# Tuning an antibody Fv against replication factor A protein 3

The starting design is an antibody Fv modelled against the strands of replication factor A protein 3 from Cantharellales, with loops from both antibody chains resting on the target.

Target sequence: MEHRTPRVNSARMTSYLGQTVRLTVKVIKLQGSTALVETSDGGQVEVKLVPDANVTDTYVEFIGQVTDAQSLNMLIVTNLGSDVDLKLVDGVVEMMHAHPTIFM

Starting design: VH: QVQLQESGPGLVKPSQTLSLTCSFSGFSLSTDGVGVGWIRQPSGKGLEWLAHINSDDDKYYNPSLKSRLTISKDTSKNQVSLKITSVTAADTAVYFCARGRSIFLYYDSWGQGTLVTVSS VL: DIQMTQSTSSLSASVGDRVTITCRASQSINKVLNWYQQKPGKAVKLLIYWAKTLESGVPSRFSGSGSGTDYTLTISSLQQEDFATYFCQQDLYDPQTFGQGTKLEIK

The predicted pose of the binder on its target:
């Protein structure tokens, strides 16, 4: 169960259509039930929030279902604070996908 | 193929209500993450964003015009409508509808525009 | 409202030239900046979104750059079909706003 939630960036979203993923992001804009976020590889994603989502920090991790190349339906959010290095996060994402037998 | 087409009255008298319809094909407002907006361009001037409606029926209006604007959709007809009340000569412009996303994104497909003139 | 300023309203160039069009926001818009092309009698066309991402079907001679308040659109080798008016647009703050446009004309 825990090893079935891969970490992704924008470039890998289409490979996981309909599947649940982990996405570490910078929150750019919150409006209504939607968040606009910047992914670790600098892409743009809209996240459909659940009604009582607690999005309070600049950086968060979403667990959610991929609905298209730029869209995620939220399941869980974890607030990560105001000081996250997305370039480092992207390096981890790409390393995990380069070594799937070890990390996936 | 995504296509949008505006239709409107061409000529409207001051103080009346301007009604515009956007008819589109190649996408549906039943699809999550999709929306339609209205933008206008007065002659020889820049573009002014007016309103946006998304598949969840969330509605967004330019605050400077909000009291005069009403946006609505008919998902089954693939149509979005905009009404502007109490028009003046300042509302003379080419009116465009365009496809975008829910709230944050760019407009990636535009209609060709329809000219509306407000004149006595 | 965020004011988007394109300091050059009109620019003359020849086919083959490298052209740069600039856009300045009245405050930081964090790369939430799009570029559009408008030709008379034609639908407005999205070229670039998120400051630098090229829209599908747009020729690679178009590129975007910038951050914070200052953004540029570059055409690396101008073609006959590129003579048009170019608008920037921000969508970080409500209401979204457009620059006044830069008209690119044949020298």
């Amino acid at each position: 169960m825990e090893h079935r939630t891969p970490r992704v960036n924008s470039a890998r979203m289409t490979s996981y259509l309909g599947q649940t993923v982990r996405l570490t992001v910078k929150v750019i804009k919150l409006q209504g039930s939607t968040a606009l976020v910047e992914t670790s590889d600098g892409g743009q994603v809209e996240v459909k929030l659940v009604p009582d989502a607690n999005v309070t920090d600049t950086y968060v991790e979403f667990i959610g279902q991929v609905t298209d190349a730029q869209s995620l339906n939220m399941l869980i959010v974890t607030n990560l604070g105001s000081d996250v290095d997305l370039k480092l996060v992207d390096g981890v994402v790409e390393m995990m996908h380069a070594h799937p037998t070890i990390f996936m | 193929q995504v296509q949008l087409q505006e239709s409107g009255p061409g000529l409207v008298k001051p103080s009346q209500t301007l009604s515009l319809t956007c008819s589109f094909s190649g996408f549906s407002l039943s699809t999550d993450g999709v929306g339609v907006g209205w933008i206008r361009q007065p002659s020889g001037k820049g573009l002014e964003w007016l309103a946006h409606i998304n598949s969840d029926d969330d509605k967004y209006y330019n605050p400077s015009l909000k009291s005069r604007l009403t946006i609505s959709k008919d998902t089954s007809k693939n149509q979005v409508s905009l009404k502007i009340t109490s028009v003046t000569a300042a509302d003379t412009a080419v009116y465009f509808c365009a496809r975008g996303r829910s709230i944050f994104l760019y407009y990636d497909s535009w209609g060709q525009g329809t000219l509306v003139t407000v004149s006595s | 409202d965020i004011q988007m300023t394109q300091s050059t309203s009109s620019l003359s160039a020849s086919v083959g030239d490298r052209v740069t069009i600039t856009c300045r926001a009245s405050q930081s818009i964090n790369k939430v900046l799009n570029w559009y092309q408008q030709k008379p009698g034609k639908a407005v066309k999205l070229l670039i979104y998120w400051a630098k991402t090229l829209e599908s079907g747009v020729p690679s001679r178009f590129s975007g750059s910038g951050s914070g308040t200052d953004y540029t659109l570059t055409i690396s080798s101008l073609q006959q079909e590129d003579f048009a008016t170019y608008f920037c647009q921000q969508d970080l703050y409500d209401p979204q706003t457009f620059g006044q446009g830069t008209k690119l004309e044949i020298k």

Binder residues carry the prefix H: for the heavy chain or L: for the light chain, and unprefixed residues belong to the target. Numbering is sequential along each chain and follows no antibody scheme.

In CDR-H3, H:Phe104 lies against Lys29, Leu36 and Glu46, and H:Ile103 against Gln31 and Thr34. L:Trp50 covers Ile28, Leu36, Glu38 and Gln44. Salt bridges join H:Asp32 and H:Asp56 to Lys48, H:Arg101 to Asp68, L:Lys31 to Glu38, and L:Asp91 to Lys29.

Every structure and effect described here comes from computational prediction, not measurement. Each trial alters the best design so far, called the reference, and is compared with it.

## Trial 1: H:S102G

Problem: H:Ser102, in CDR-H3, makes a backbone hydrogen bond with Glu46. If H:S102G goes into the binder, is the complex more or less stable?

Solution: Much less stable, by prediction, and the reference stays. The variant has no reliable placement on the target. Glycine can still form backbone hydrogen bonds, so the cost may come from a more flexible loop or the missing hydroxyl.

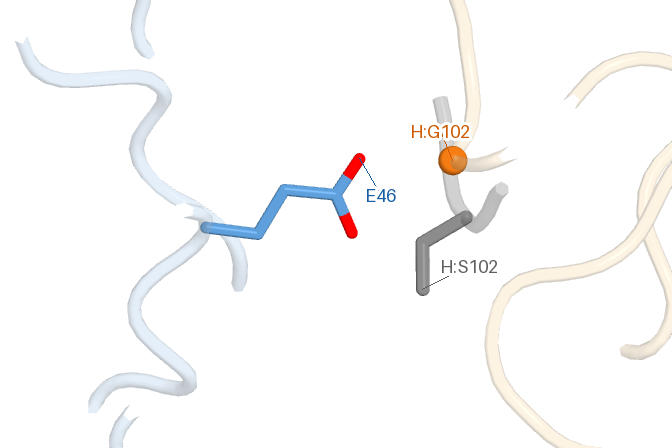
H:S102G beside Glu46, with the old side chain in gray, the new residue in orange and target residues in blue. Here and below, any dashes link polar atoms that lie close in one sampled model; only those that persist from model to model count as bonds in the text.

## Trial 2: H:D56Q

Problem: H:Asp56, in CDR-H2, forms a salt bridge with Lys48. Would H:D56Q count as an affinity-maturing change?

Solution: No, it erodes predicted affinity and is dropped. The neutral glutamine finds no lasting partner and the binder shifts. H:Arg101 loses Asp68 and Ser71, and H:Ser102 loses its bond to Glu46. The charge pair probably helps hold this design in position.

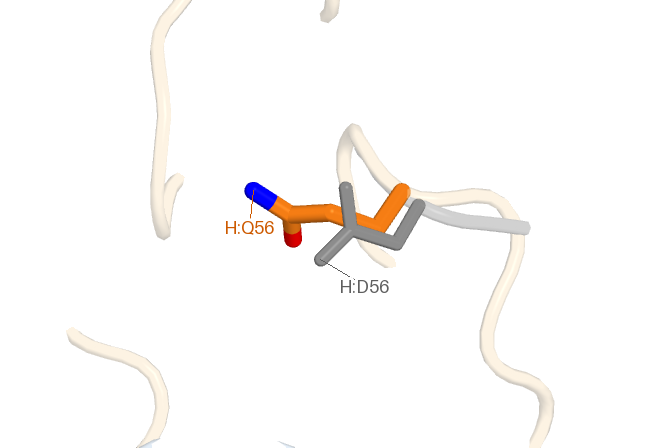
H:D56Q, with the old binder laid onto the new pose and no target residue near enough to draw.

## Trial 3: H:I103L

Problem: H:Ile103, in CDR-H3, rests against Gln31 and Thr34. Does H:I103L weaken binding?

Solution: Yes, it is predicted to, so isoleucine stays. The modelled pose is too uncertain to show new contacts. Leucine is the same size but branches farther from the backbone, so it may fit less well while offering these polar neighbours no side-chain hydrogen bond.

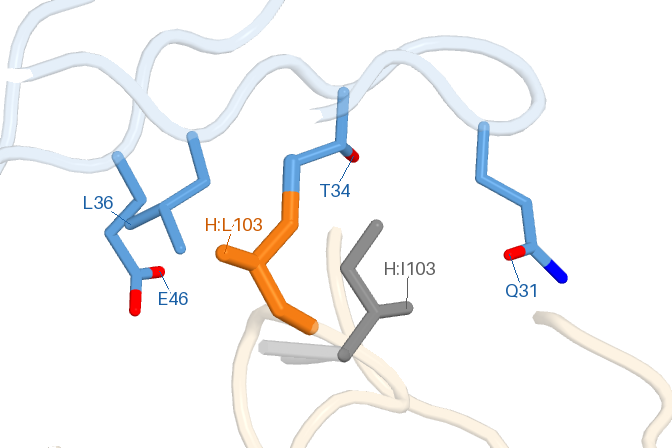
H:I103L with Gln31, Thr34, Leu36 and Glu46.

## Trial 4: H:S102E

Problem: H:Ser102 has its backbone hydrogen bond with Glu46. What would you expect if H:S102E were applied to the binder?

Solution: Expect far weaker binding, and the reference is unchanged. No dependable pose emerges. Glutamate could be repelled by Glu46, but charge cannot account for the glycine result. Together they suggest a position that needs a small side chain without glycine's flexibility.

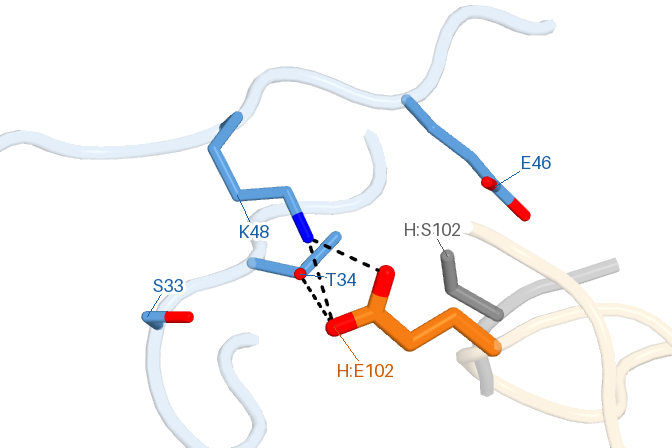
H:S102E with Ser33, Thr34, Glu46 and Lys48.

## Trial 5: H:R101Y

Problem: H:Arg101, in CDR-H3, forms a salt bridge with Asp68 and a hydrogen bond with Ser71. With H:R101Y, is the complex more or less stable?

Solution: The computed complex is far less stable, so arginine stays. The variant's position on the target is uncertain. Tyrosine cannot supply a positive charge, and its rigid ring may fit poorly where a flexible chain lies in the reference.

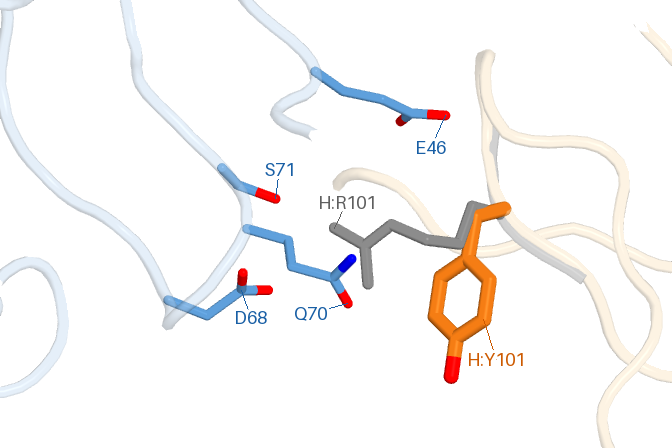
H:R101Y, with the variant laid onto the earlier design's pose, near Glu46, Asp68, Gln70 and Ser71.

## Trial 6: L:N30F

Problem: L:Asn30, in CDR-L1, only grazes Lys26 and Ile28. Would L:N30F mature affinity?

Solution: No, predicted affinity falls sharply and the change is discarded. The variant settles into no clear pose. A ring could in principle lie against Ile28, but it may be too bulky here, and it brings no opposite charge to Lys26.

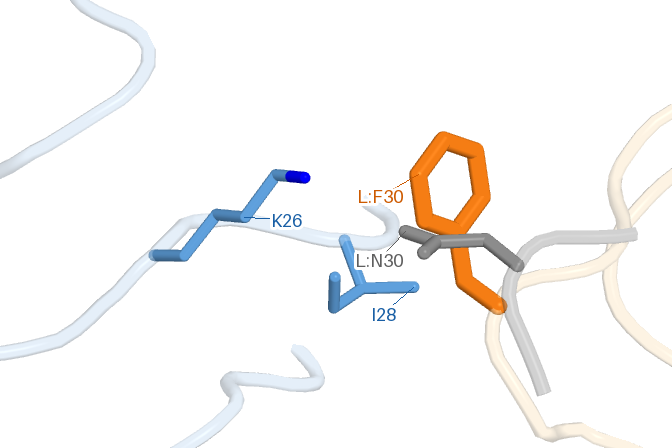
L:N30F with Lys26 and Ile28.

## Trial 7: H:Y60L and H:L105Y

Problem: H:Tyr60, in CDR-H2, leans on Gln31, while H:Leu105, in CDR-H3, has no consistent target contact. Do H:Y60L and H:L105Y together weaken binding?

Solution: Yes, in the prediction they do, and neither is kept. There is no trustworthy pose to inspect. Removing the ring beside Gln31 or crowding CDR-H3 could be responsible, but this trial cannot separate the two.

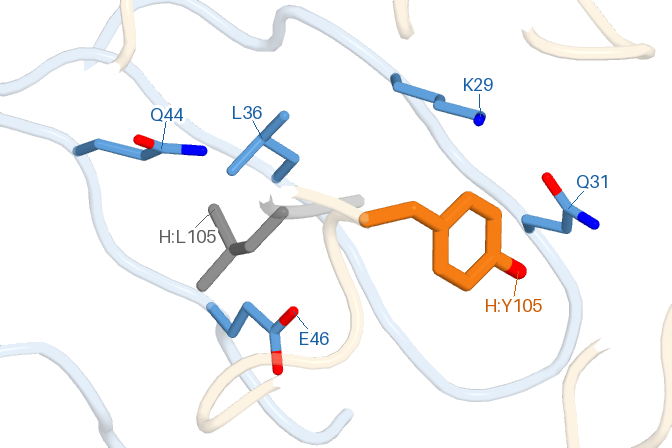
H:L105Y, with the variant laid onto the earlier design's pose, near Lys29, Gln31, Leu36, Gln44 and Glu46.

## Trial 8: L:N30E

Problem: L:Asn30 makes only glancing contact with Lys26 and Ile28. What would you expect from L:N30E?

Solution: Expect stronger binding, probably, and this variant becomes the reference. L:Glu30 forms a salt bridge with Lys26. Since phenylalanine fares so poorly at the same position, the gain likely comes from a negative charge that reaches the lysine, more than from added size.

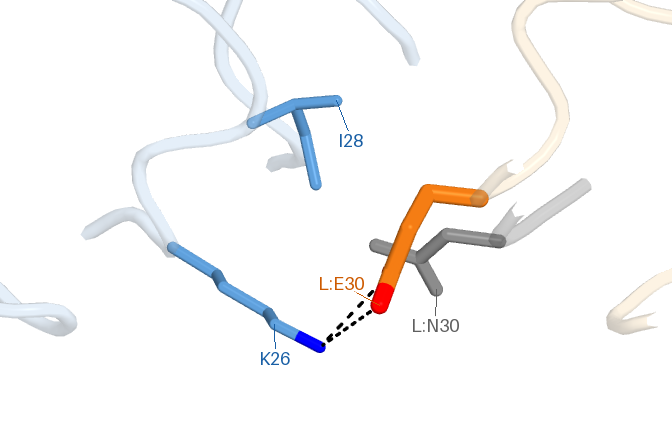
L:N30E with Lys26 and Ile28.

## Trial 9: H:S102G

Problem: In the reference carrying L:Glu30, H:Ser102 only brushes Glu46. If H:S102G goes into this binder, is the complex more or less stable?

Solution: It is predicted to be much less stable, and serine stays. Glycine makes no persistent target contact. The loss of so faint a contact hardly explains so large an effect, which suggests that serine also supports the shape of CDR-H3.

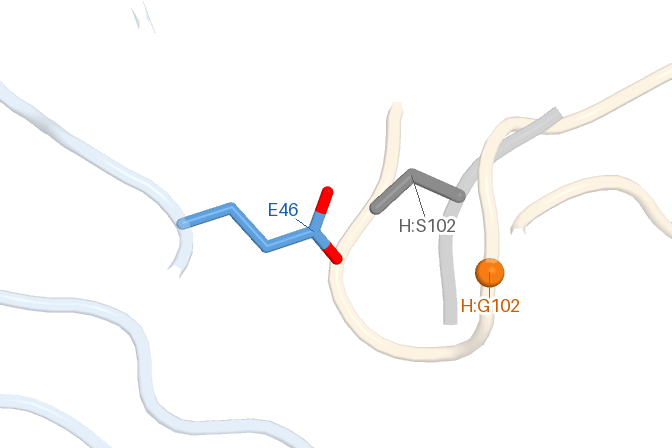
H:S102G beside Glu46.

## Trial 10: L:Q96I

Problem: L:Gln96, in CDR-L3, has no regular contact with the target. Would L:Q96I be considered an affinity-maturing change?

Solution: Yes, it raises predicted affinity and joins L:N30E in the reference. Isoleucine makes no regular target contact either. Elsewhere, H:Tyr60 trades its packing against Gln31 for a hydrogen bond, and L:Lys52 gains a hydrogen bond to the backbone of Gly42. The effect seems indirect, perhaps arising from packing within the antibody that adjusts its loops.

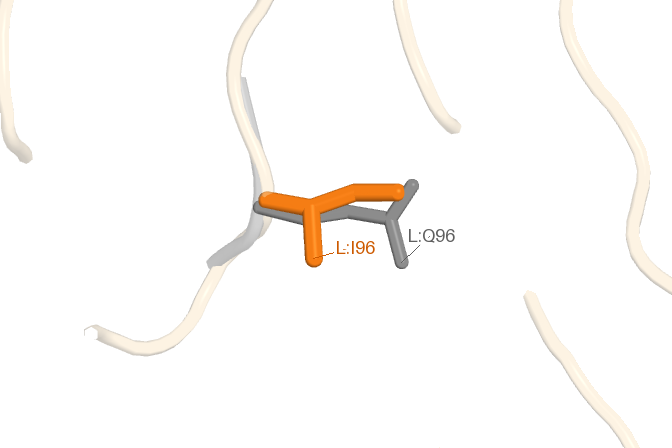
L:Q96I, with no target residue near enough to draw.

## Trial 11: H:S102G and L:E30N

Problem: H:Ser102 now hydrogen-bonds to Glu46. L:Glu30 pairs with Lys26 and lies against Ile28, close to the like charge of Glu38. Does combining H:S102G with L:E30N weaken binding?

Solution: Yes, predicted binding is far weaker, and the reference stands. The variant cannot be placed with confidence. Earlier trials favor serine over glycine and glutamate over asparagine at these positions, so both changes probably contribute, in unknown shares.

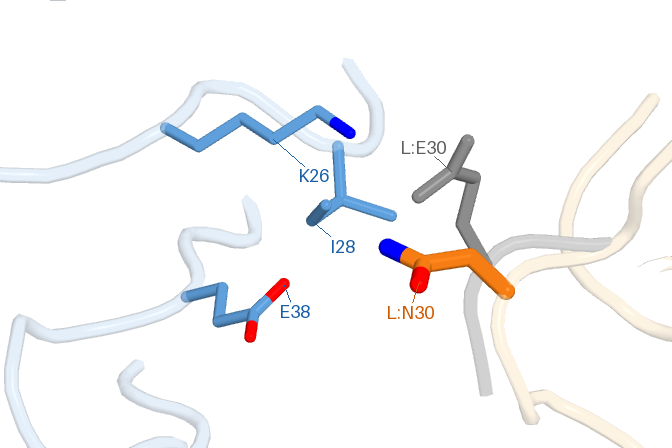
L:E30N with Lys26, Ile28 and Glu38.

## Trial 12: L:D94Y

Problem: L:Asp94, in CDR-L3, is just within reach of Lys29. What would you expect if L:D94Y were applied?

Solution: Expect weaker binding, most likely, so aspartate stays. Tyrosine settles against Gln31 and the binder shifts. Salt bridges form from H:Asp56 to Lys48 and from H:Arg101 to Glu46, but H:Phe104 loses Lys29 and Gln31, and H:Tyr60 goes from hydrogen bonding with Gln31 to packing against it. The new ring may displace contacts worth more than those it brings.

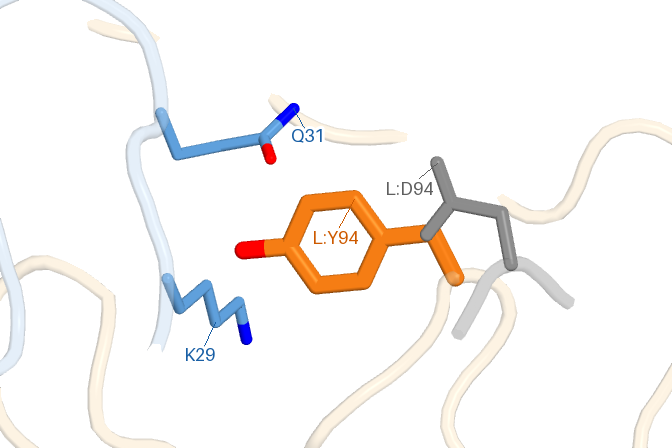
L:D94Y with Lys29 and Gln31.

## Trial 13: L:D91T

Problem: L:Asp91, in CDR-L3, holds Lys29 through a salt bridge and a backbone hydrogen bond. Does L:D91T leave the complex more or less stable?

Solution: Less stable, as modelled, and the change is not kept. Threonine scarcely reaches Lys29, and L:Lys52 loses its bond to Gly42. A neutral hydroxyl is probably a poor substitute for a carboxylate beside this lysine.

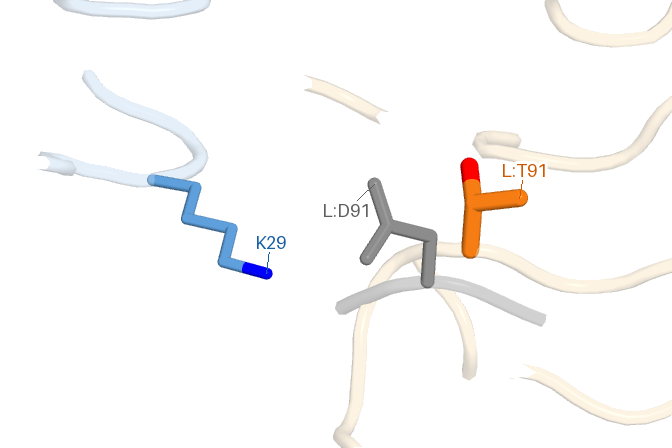
L:D91T beside Lys29.

## Trial 14: H:F104L

Problem: H:Phe104, in CDR-H3, nestles among Lys29, Gln31, Thr34, Ala35, Leu36 and Glu46. Is H:F104L an affinity-maturing change?

Solution: No, it greatly erodes computed affinity, and phenylalanine stays. Leucine packs against only Leu36 and Glu46, adding a backbone hydrogen bond to the latter. The binder moves, losing the hydrogen bonds from H:Tyr60 to Gln31 and H:Ser102 to Glu46, along with the contact of L:Glu30 with Ile28.

H:Tyr60 now rests against Gln31, and salt bridges link H:Asp56 to Lys48 and H:Arg101 to Glu46, but these do not compensate. The broad ring seems to seat the binder in a way that a smaller hydrophobic group cannot.

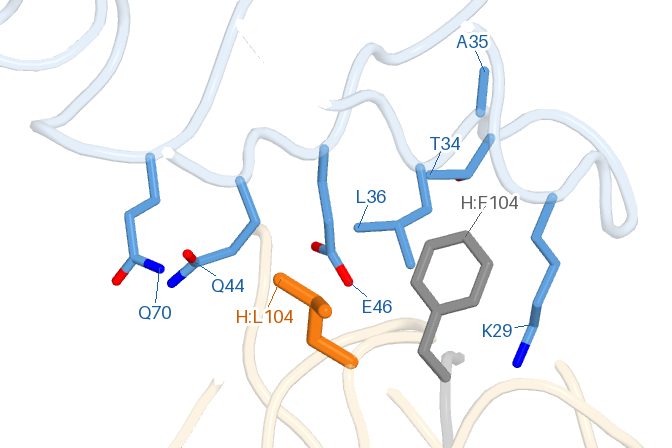
H:F104L with Lys29, Thr34, Ala35, Leu36, Gln44, Glu46 and Gln70.

## Trial 15: H:I103N and L:T53S

Problem: H:Ile103 lies against Gln31 and Thr34, while L:Thr53, in CDR-L2, skims Gln44 and Gln70. Do H:I103N and L:T53S together weaken binding?

Solution: No, they strengthen predicted binding, and both enter the reference. H:Asn103 keeps the packing against Gln31 and hydrogen-bonds to Thr34, while L:Ser53 hydrogen-bonds to Gln70. L:Tyr49 gains packing against Gln70, and L:Trp50 loses its contact with Glu46. Both new side chains plausibly suit their polar neighbours, but neither is tried alone, so the credit belongs to the pair.

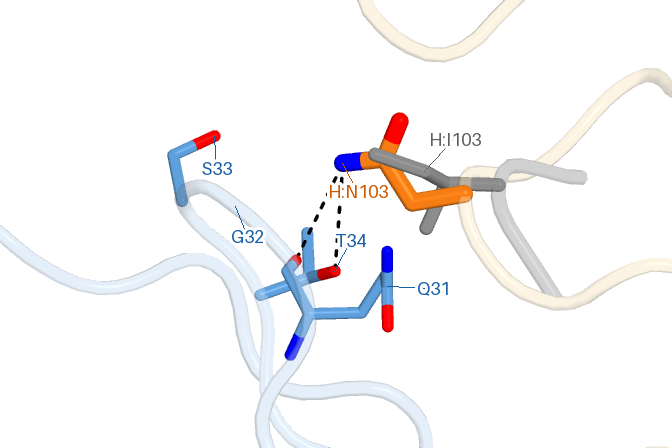
H:I103N with Gln31, Gly32, Ser33 and Thr34.

## The resulting design

The best design overall carries L:N30E, L:Q96I, H:I103N and L:T53S. It is predicted to bind far better than the starting design, and its interface is modelled with confidence.

Final design: VH: QVQLQESGPGLVKPSQTLSLTCSFSGFSLSTDGVGVGWIRQPSGKGLEWLAHINSDDDKYYNPSLKSRLTISKDTSKNQVSLKITSVTAADTAVYFCARGRSNFLYYDSWGQGTLVTVSS VL: DIQMTQSTSSLSASVGDRVTITCRASQSIEKVLNWYQQKPGKAVKLLIYWAKSLESGVPSRFSGSGSGTDYTLTISSLQQEDFATYFCQQDLYDPITFGQGTKLEIK

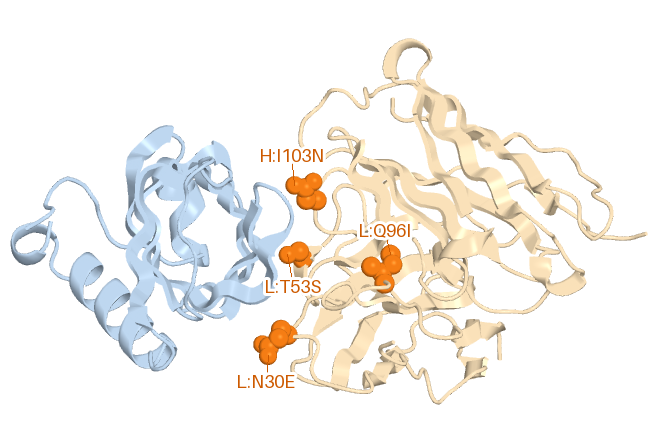
The whole final complex, with the target in pale blue, the binder in pale orange and the side chains that differ from the start as orange spheres.

## What this target wants from a binder

The predictions favor an aromatic core over Leu36, with H:Phe104 spread across the strands and L:Trp50 beside it. Around this core they favor complementary charges: L:Glu30 for Lys26, L:Asp91 for Lys29, H:Asp32 for Lys48 and L:Lys31 for Glu38. The case for L:Trp50, H:Asp32 and L:Lys31 rests on modelled contacts alone, since no trial changes them.

The predictions also favor hydrogen-bonding partners for the target's polar side chains: H:Tyr60 for Gln31, a small H:Ser102 for Glu46 and, as a pair, H:Asn103 for Thr34 and L:Ser53 for Gln70. Hydrophobic L:Ile96 appears to help without a steady target contact of its own.

They disfavor glycine or glutamate in place of H:Ser102, leucine at H:103 or H:104, the aromatic rings tried at L:30 and L:94, and threonine in place of L:Asp91. Replacing H:Asp56 or H:Arg101 is also costly in the starting design, although their salt bridges are absent from the final interface. Extra salt bridges are no guarantee of better predicted binding when they come with a shifted pose and less packing at H:104.